A nanobody against the CbiT subunit of precorrin-6Y methyltransferase

A proline sits where a strand of the target runs into a loop, with a lysine on one side and a pair of asparagines on the other. The target is the CbiT subunit of precorrin-6Y C5,15-methyltransferase (decarboxylating) from Limosilactobacillus reuteri, and the binder is a nanobody. Every structure here, and the effect of every change, is computed rather than measured.

The target sequence is: MRDDEFLRNKVPMTKSEVRAISIDKLELNDKNTFLDIGAGTGSISIQAAREFPNLNVTAIEMNNAGIDIIKQNINKFNLHNINLIKGIAPQDIPNQKYDAIFVGGSGAQLDGIVKFASTHLNVNGTIVLNFILFENAMQVEKLLTSAGFKEIEMVEVGVLRWHQLGKGHFFKPNNPTIIVNAKK

The starting nanobody is: QVQLQESGGGLVQPGGSLRLSCAASGFTIRNSIMSWVRQAPGEGREWVSVINVNTDTTLYVDSVKGRFTIARDNVKNTLYLLMDSLKSDDTAVYYCAKIQDSDDIDDVVYWGQGTQVTVSS

Modelled complex:
Amino acid sequence: MRDDEFLRNKVPMTKSEVRAISIDKLELNDKNTFLDIGAGTGSISIQAAREFPNLNVTAIEMNNAGIDIIKQNINKFNLHNINLIKGIAPQDIPNQKYDAIFVGGSGAQLDGIVKFASTHLNVNGTIVLNFILFENAMQVEKLLTSAGFKEIEMVEVGVLRWHQLGKGHFFKPNNPTIIVNAKK
Amino acid sequence: QVQLQESGGGLVQPGGSLRLSCAASGFTIRNSIMSWVRQAPGEGREWVSVINVNTDTTLYVDSVKGRFTIARDNVKNTLYLLMDSLKSDDTAVYYCAKIQDSDDIDDVVYWGQGTQVTVSS
């Protein structure tokens, strides 16, 4: 999906290239349940729900502005397989097993979120986490290792987007995103 | 409020050097994508250089590669353009710009007032 297909407010959105790589690493084919923690604009949840119509998506977001824009996008795309929860992770996440978990904005709850994932992911379930800060990515690598996760990978994705300024174009160097993925 | 104030322009001979400065206020350049843009007489604006200050990623238009250097001082909240080997084609008003992180750059670009650079034989 292109970024301009989404309704936007001031809530940050995972951009199309990073979103596509993150969804690929979730390995959602033939999976039934997906949890999006810190859903923000909901772009990960919405794209996953569209690409995998049989996927049951749970999106949790604490901020009203995020909840508001996610609802608008769910309605725009006529989606019926997303359960949107206003709440704080991990406390307000439904107590069930999941086949895949995405973490887009963890704040100060990273330890609790990894502990939740270790107990609530099915065997061979996937987790994908996105960071801007290297220190946070290194912290989660340690937490995942200590919790017994397998196949821990980390990549840094830099996207230079073609952008017009005046009569010319350049490749706009947005901040890179660090993508960490693992399996239970 | 975003404000950008350029200085350091002037008259210089071909082959000469200048350093342009852009004092920024109302935001921190450290987290910004910044640009130098020039406008020659009777022409449209042309981007010259871009920096993501957070990552130090720099871009230059081909006509200035190897001659111009974009730099910054995060403590002084100031952007620079170091111009060497100046040519008559470099004669323009030079603008400092802050590029907002959005898909619509023409509606969300903050401009300085500009500083004149004149390269004359």

Numbering runs sequentially along each chain and follows no antibody scheme. That proline, target Pro173, meets Val50, Asn52, Thr57 and Leu59 of the binder's CDR2. Nearby, binder framework residues Val37, Trp47 and Trp111 cover a nonpolar patch formed by target Leu165 and Phe170. Each mutant is made from, and compared with, the current lead, which at first is this starting design.

Is binding enhanced by changing binder Ile33 to Asp? No, it is predicted to be diminished. In CDR1, isoleucine rests against target Lys172. An acid might seem a natural partner for lysine, yet the mutant cannot be placed reliably on the target. Much of a lysine side chain is hydrocarbon, so this spot may call for nonpolar contact.

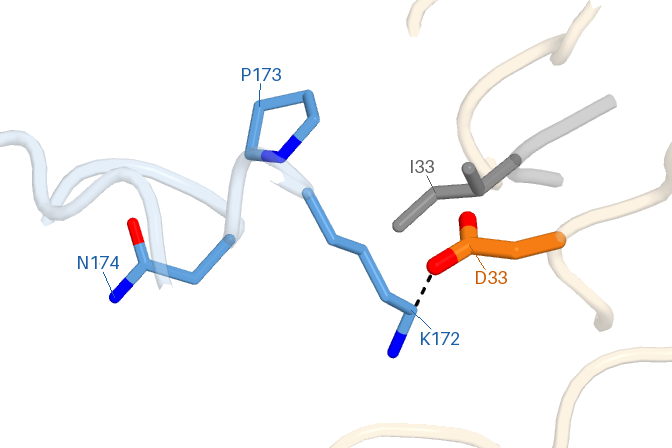
Binder Ile33 to Asp, with the old side chain gray, the new one orange, and target Lys172, Pro173 and Asn174 blue. These views use one predicted model apiece and draw its polar contacts as dashes; the description keeps to bonds found in a majority of the models.

How would you categorise binder Asn52 to Ile with Ser102 to Asp: affinity-enhancing, reducing or neutral? The prediction is affinity-reducing. Asn52 lies against target Pro173 and hydrogen-bonds to its backbone and to target Asn175, while Ser102 in CDR3 only grazes target Lys172. The mutant has no dependable modelled complex. Isoleucine's side chain cannot make those hydrogen bonds, but this pair alone cannot tell us which change is responsible.

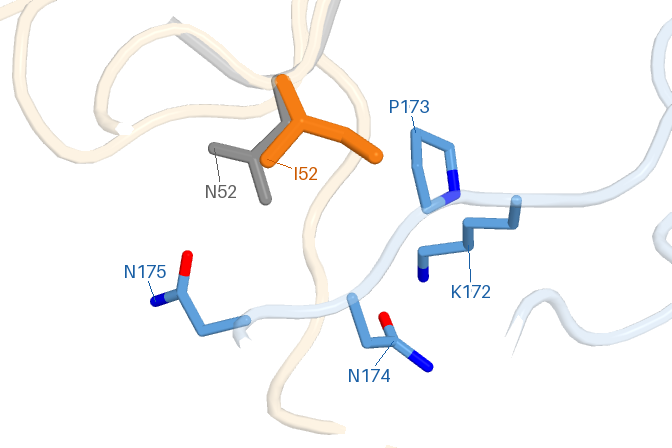
Binder Asn52 to Ile, laid onto the earlier design's pose beside target Lys172, Pro173, Asn174 and Asn175.

What would you expect from binder Val50 to His together with Asn52 to Leu? Expect weaker binding, probably. Val50 nestles against target Phe170 and Pro173. The mutant puts a larger, polar ring there and removes the amide at 52, and its placement becomes uncertain. Either change could be the cause.

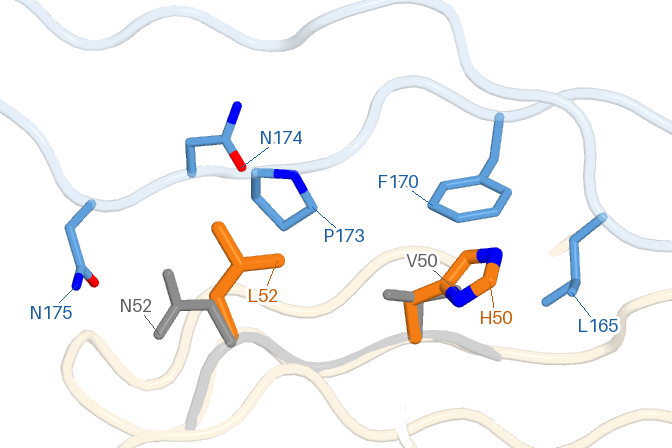
Binder Val50 to His and Asn52 to Leu, laid onto the earlier design's pose near target Phe170, Pro173 and Asn175.

Should binder Asn54 to Tyr be considered a downgrade? Yes, a predicted downgrade. Asn54 in CDR2 hydrogen-bonds to target Asn175, and with tyrosine no convincing arrangement emerges. Perhaps a bulky, rigid ring is hard to accommodate beside this target loop.

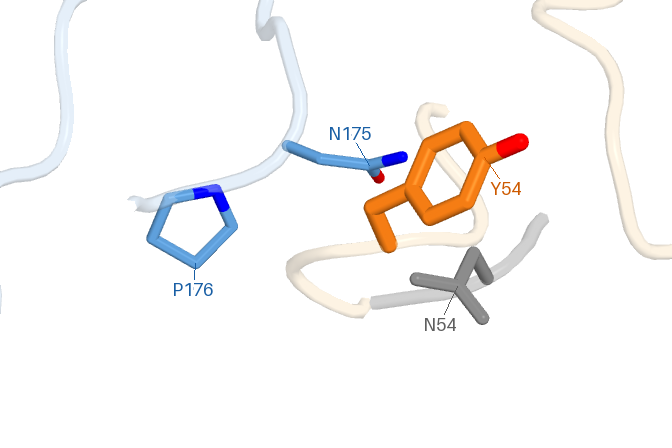
Binder Asn54 to Tyr, laid onto the earlier design's pose next to target Asn175 and Pro176.

Does binder Asn52 to Ile with Asp101 to Glu leave the target bound more firmly? No, less firmly, as modelled. Asp101 in CDR3 only brushes target Lys172 and Asn174, and glutamate keeps its charge. Losing the hydrogen bonds of Asn52 therefore seems the likelier cause, though the changes are not separated and the mutant's contacts cannot be trusted.

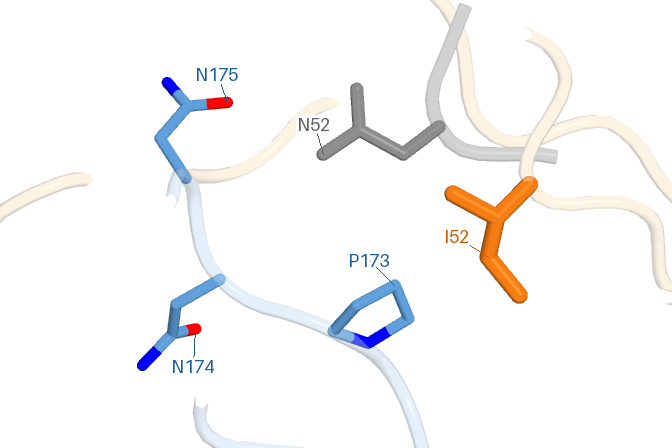
Binder Asn52 to Ile, with target Pro173, Asn174 and Asn175.

With Thr57 to Ile and Ile105 to Asp, does the nanobody still hold the target as well? Yes, and it is predicted to hold far better, so this mutant becomes the current lead. Ile57 leans on target Pro173 as threonine does, and neither residue at 105, in CDR3, touches the target steadily. Elsewhere, binder Ile99 gains contact with target Leu165, and binder Leu59 leaves Pro173. Isoleucine may suit the proline ring better, or aspartate may suit an exposed loop, but the contacts do not explain so large a gain.

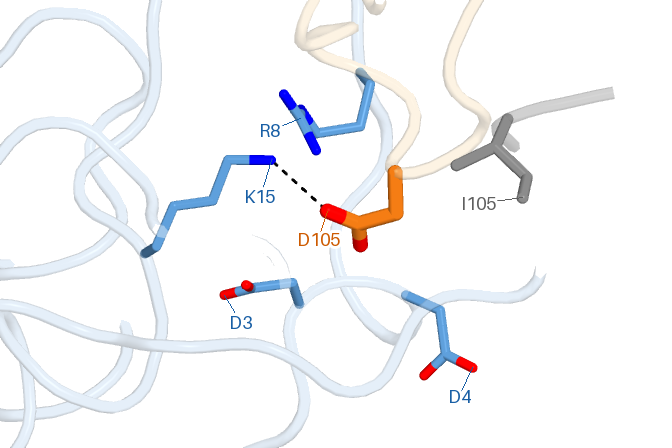
Binder Ile105 to Asp, with the old binder laid onto the new pose near target Asp3, Asp4, Arg8 and Lys15.

Does changing binder Asn54 to Lys enhance binding? Yes, computed binding is enhanced, and the change joins the current lead. The hydrogen bond to target Asn175 gives way to one with the backbone of target Ile132. Lysine's long, flexible chain apparently reaches a different loop, and may fit where the stiff tyrosine ring does not.

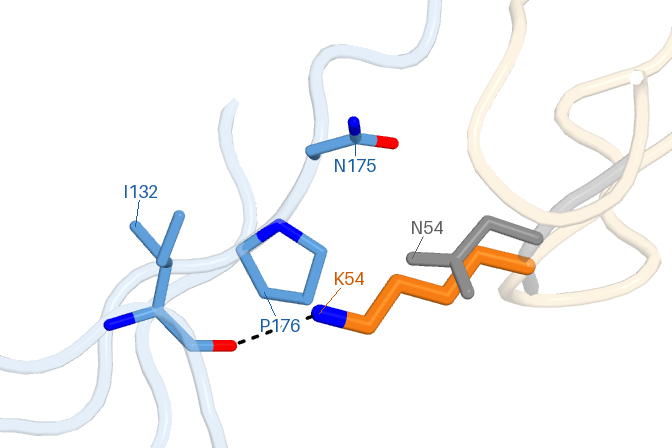
Binder Asn54 to Lys, with target Ile132, Asn175 and Pro176.

Is binder Leu59 to Tyr affinity-enhancing, reducing or neutral? Strongly affinity-reducing, by prediction. In the current lead, Leu59 sits against target Phe170. Pairing aromatic rings sounds attractive, but the mutant finds no reliable position on the target. Tyrosine may be too long, or its hydroxyl too polar, for that space.

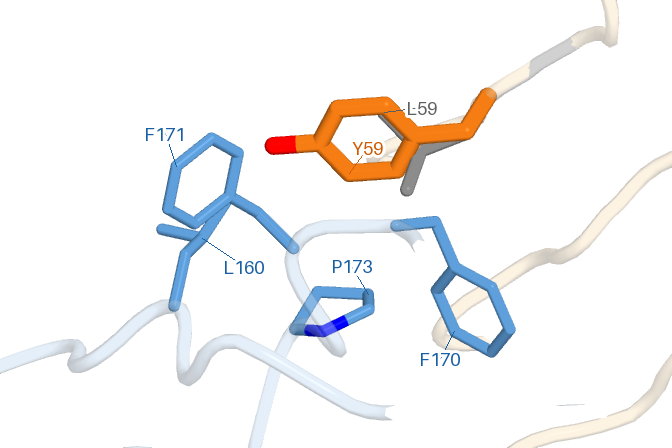
Binder Leu59 to Tyr, laid onto the earlier design's pose near target Leu160, Phe170, Phe171 and Pro173.

What should we expect from binder Asn52 to Glu? Expect much weaker binding. Asn52 now hydrogen-bonds to the backbone of target Pro173 and Asn174, as well as to Asn175, whereas the glutamate mutant yields no trustworthy complex. Glutamate is longer and, when charged, cannot donate a hydrogen bond from its side chain. Polarity alone seems insufficient here.

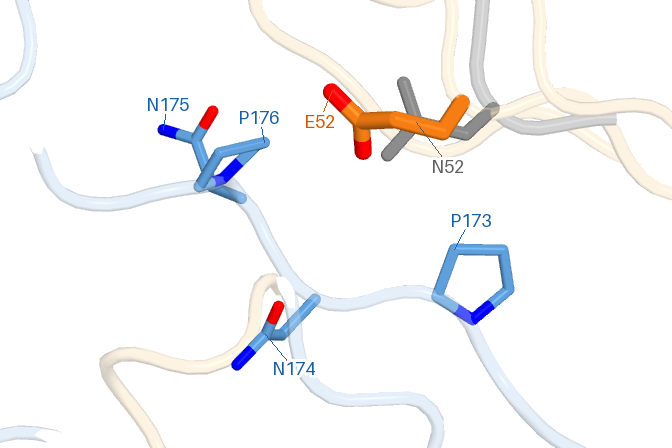
Binder Asn52 to Glu, with target Pro173, Asn174, Asn175 and Pro176.

Is binder Asn52 to Leu with Ser102 to Asp a downgrade from the current lead? Yes, a large predicted downgrade. Ser102 makes only glancing contact with target Lys15, while Asn52 is closely engaged with the target from Pro173 to Asn175. The mutant's placement is unresolved. Leucine is about the size of asparagine but lacks its amide, which makes it a reasonable suspect.

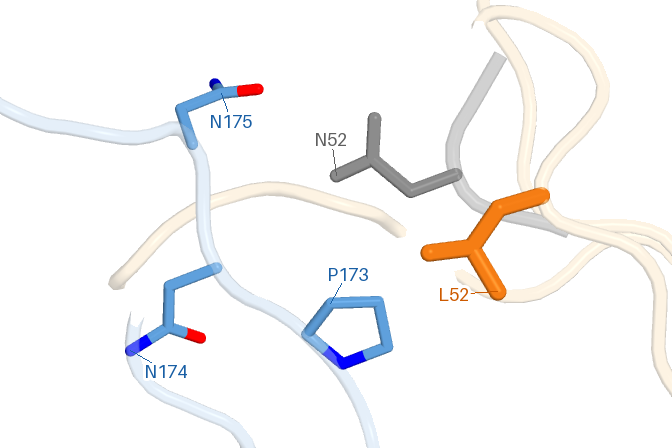
Binder Asn52 to Leu, with target Pro173, Asn174 and Asn175.

Does binder Ser102 to Asp on its own leave the target more firmly bound? Yes, far more firmly in the prediction, and it is carried into the current lead. Where serine skims target Lys15, aspartate settles against Lys15, Arg161 and Asn174, forms salt bridges with Arg161 and Lys172, and hydrogen-bonds to Asn174. Its binder neighbours join in: Gln100 hydrogen-bonds through its backbone to target Lys172, and Asp103 to the backbone of target Met13 and Lys15. A negative charge in this basic cluster plausibly anchors CDR3. The previous mutant differs only by Leu52, so we can now assign its loss to that change.

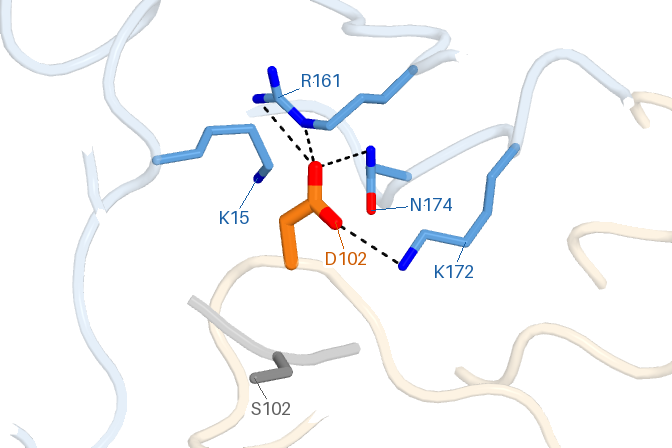
Binder Ser102 to Asp, with the old binder laid onto the new pose among target Lys15, Arg161, Lys172 and Asn174.

Does the nanobody hold on as well with Asn52 to Tyr and Asp105 to Ile? No, it is predicted to hold far less well. In the current lead, Asp105 lies along target Arg8, Asn9 and Lys10 and forms a salt bridge with Arg8. The mutant gives up both that charge and the amide at 52, and no clear binding mode remains. Earlier results cast suspicion on position 52, although both changes may contribute.

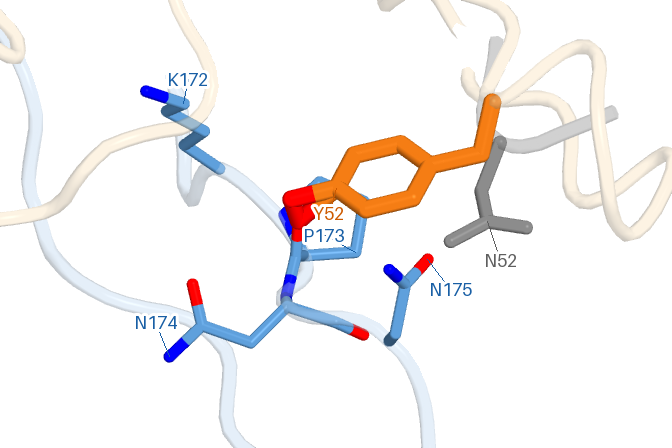
Binder Asn52 to Tyr, with target Lys172, Pro173, Asn174 and Asn175.

Is binding enhanced by binder Asp101 to Leu? No, modelled binding is greatly diminished. Asp101 now forms a salt bridge with target Lys15, touches Asn174 and hydrogen-bonds to the backbone of Asn175. Leucine merely brushes Lys172, Asn174 and Asn175. Binder Asn31, Lys54 and Leu59 also lose their contacts with target Asn175, Ile132 and Phe170, respectively, suggesting that this aspartate helps seat the whole nanobody.

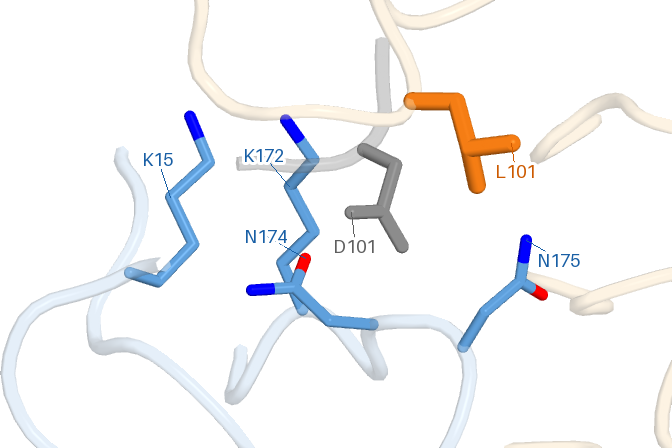
Binder Asp101 to Leu, with target Lys15, Lys172, Asn174 and Asn175.

Where would you place binder Ile33 to Leu: affinity-enhancing, reducing or neutral? It is computed to be affinity-reducing. Leucine keeps the contact with target Lys172 and adds Pro173, but binder Ile99 loses target Phe170. Moving the side chain's branch may shift the packing nearby, so an added contact need not mean a better fit.

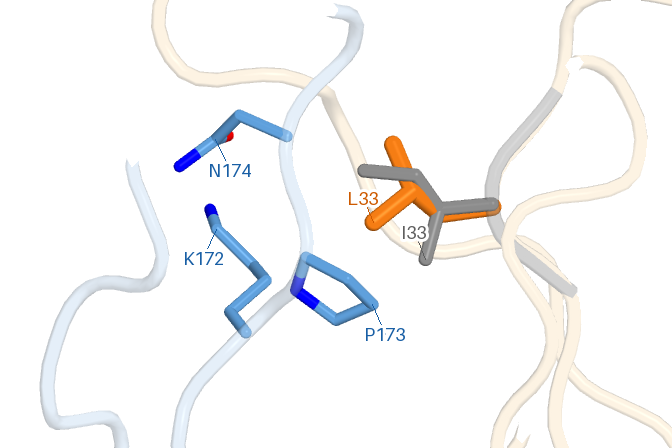
Binder Ile33 to Leu, with target Lys172, Pro173 and Asn174.

What would you expect from binder Asp105 to Phe? Expect roughly unchanged binding, and the current lead stays. Phenylalanine still touches target Asn9 and Lys10 but loses Arg8, as does the backbone of binder Asp103, while binder Ile33 gains target Pro173. The salt bridge to Arg8 apparently adds little, or the new packing makes up for it.

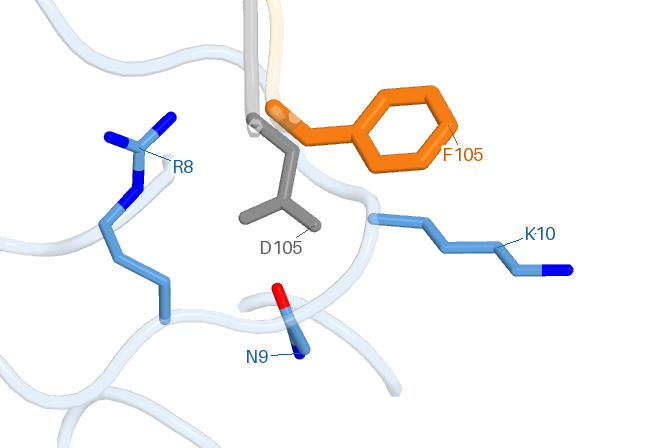
Binder Asp105 to Phe, with target Arg8, Asn9 and Lys10.

The best design of the series carries Asn54 to Lys, Thr57 to Ile, Ser102 to Asp and Ile105 to Asp. It is predicted to bind far better than the start, and its interface is modelled with confidence.

Its sequence is: QVQLQESGGGLVQPGGSLRLSCAASGFTIRNSIMSWVRQAPGEGREWVSVINVKTDITLYVDSVKGRFTIARDNVKNTLYLLMDSLKSDDTAVYYCAKIQDDDDDDDVVYWGQGTQVTVSS

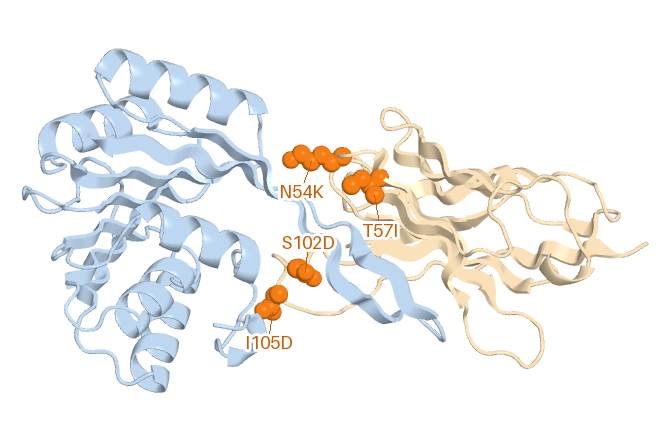
The whole final complex, with the target pale blue, the binder pale orange and the side chains that differ from the start as orange spheres.

So what does this target want from a binder? The predictions favor aspartates at binder positions 101 and 102, facing the basic cluster of target Lys15, Arg161 and Lys172, and asparagine at 52 to hydrogen-bond along target Pro173 to Asn175. They favor a flexible lysine at 54, isoleucine at 33 and leucine at 59. Ile57 and Asp105 are supported only as a pair, and 105 also tolerates phenylalanine. Binder Val37, Trp47, Val50, Ile99, Val109 and Trp111 cover target Leu165 and Phe170 in the model, though none is varied alone.

The predictions argue against replacing Asn52, since every mutant that does so fares worse, and against tyrosine at 54 or 59, leucine in place of the acid at 101, and aspartate or even leucine at 33.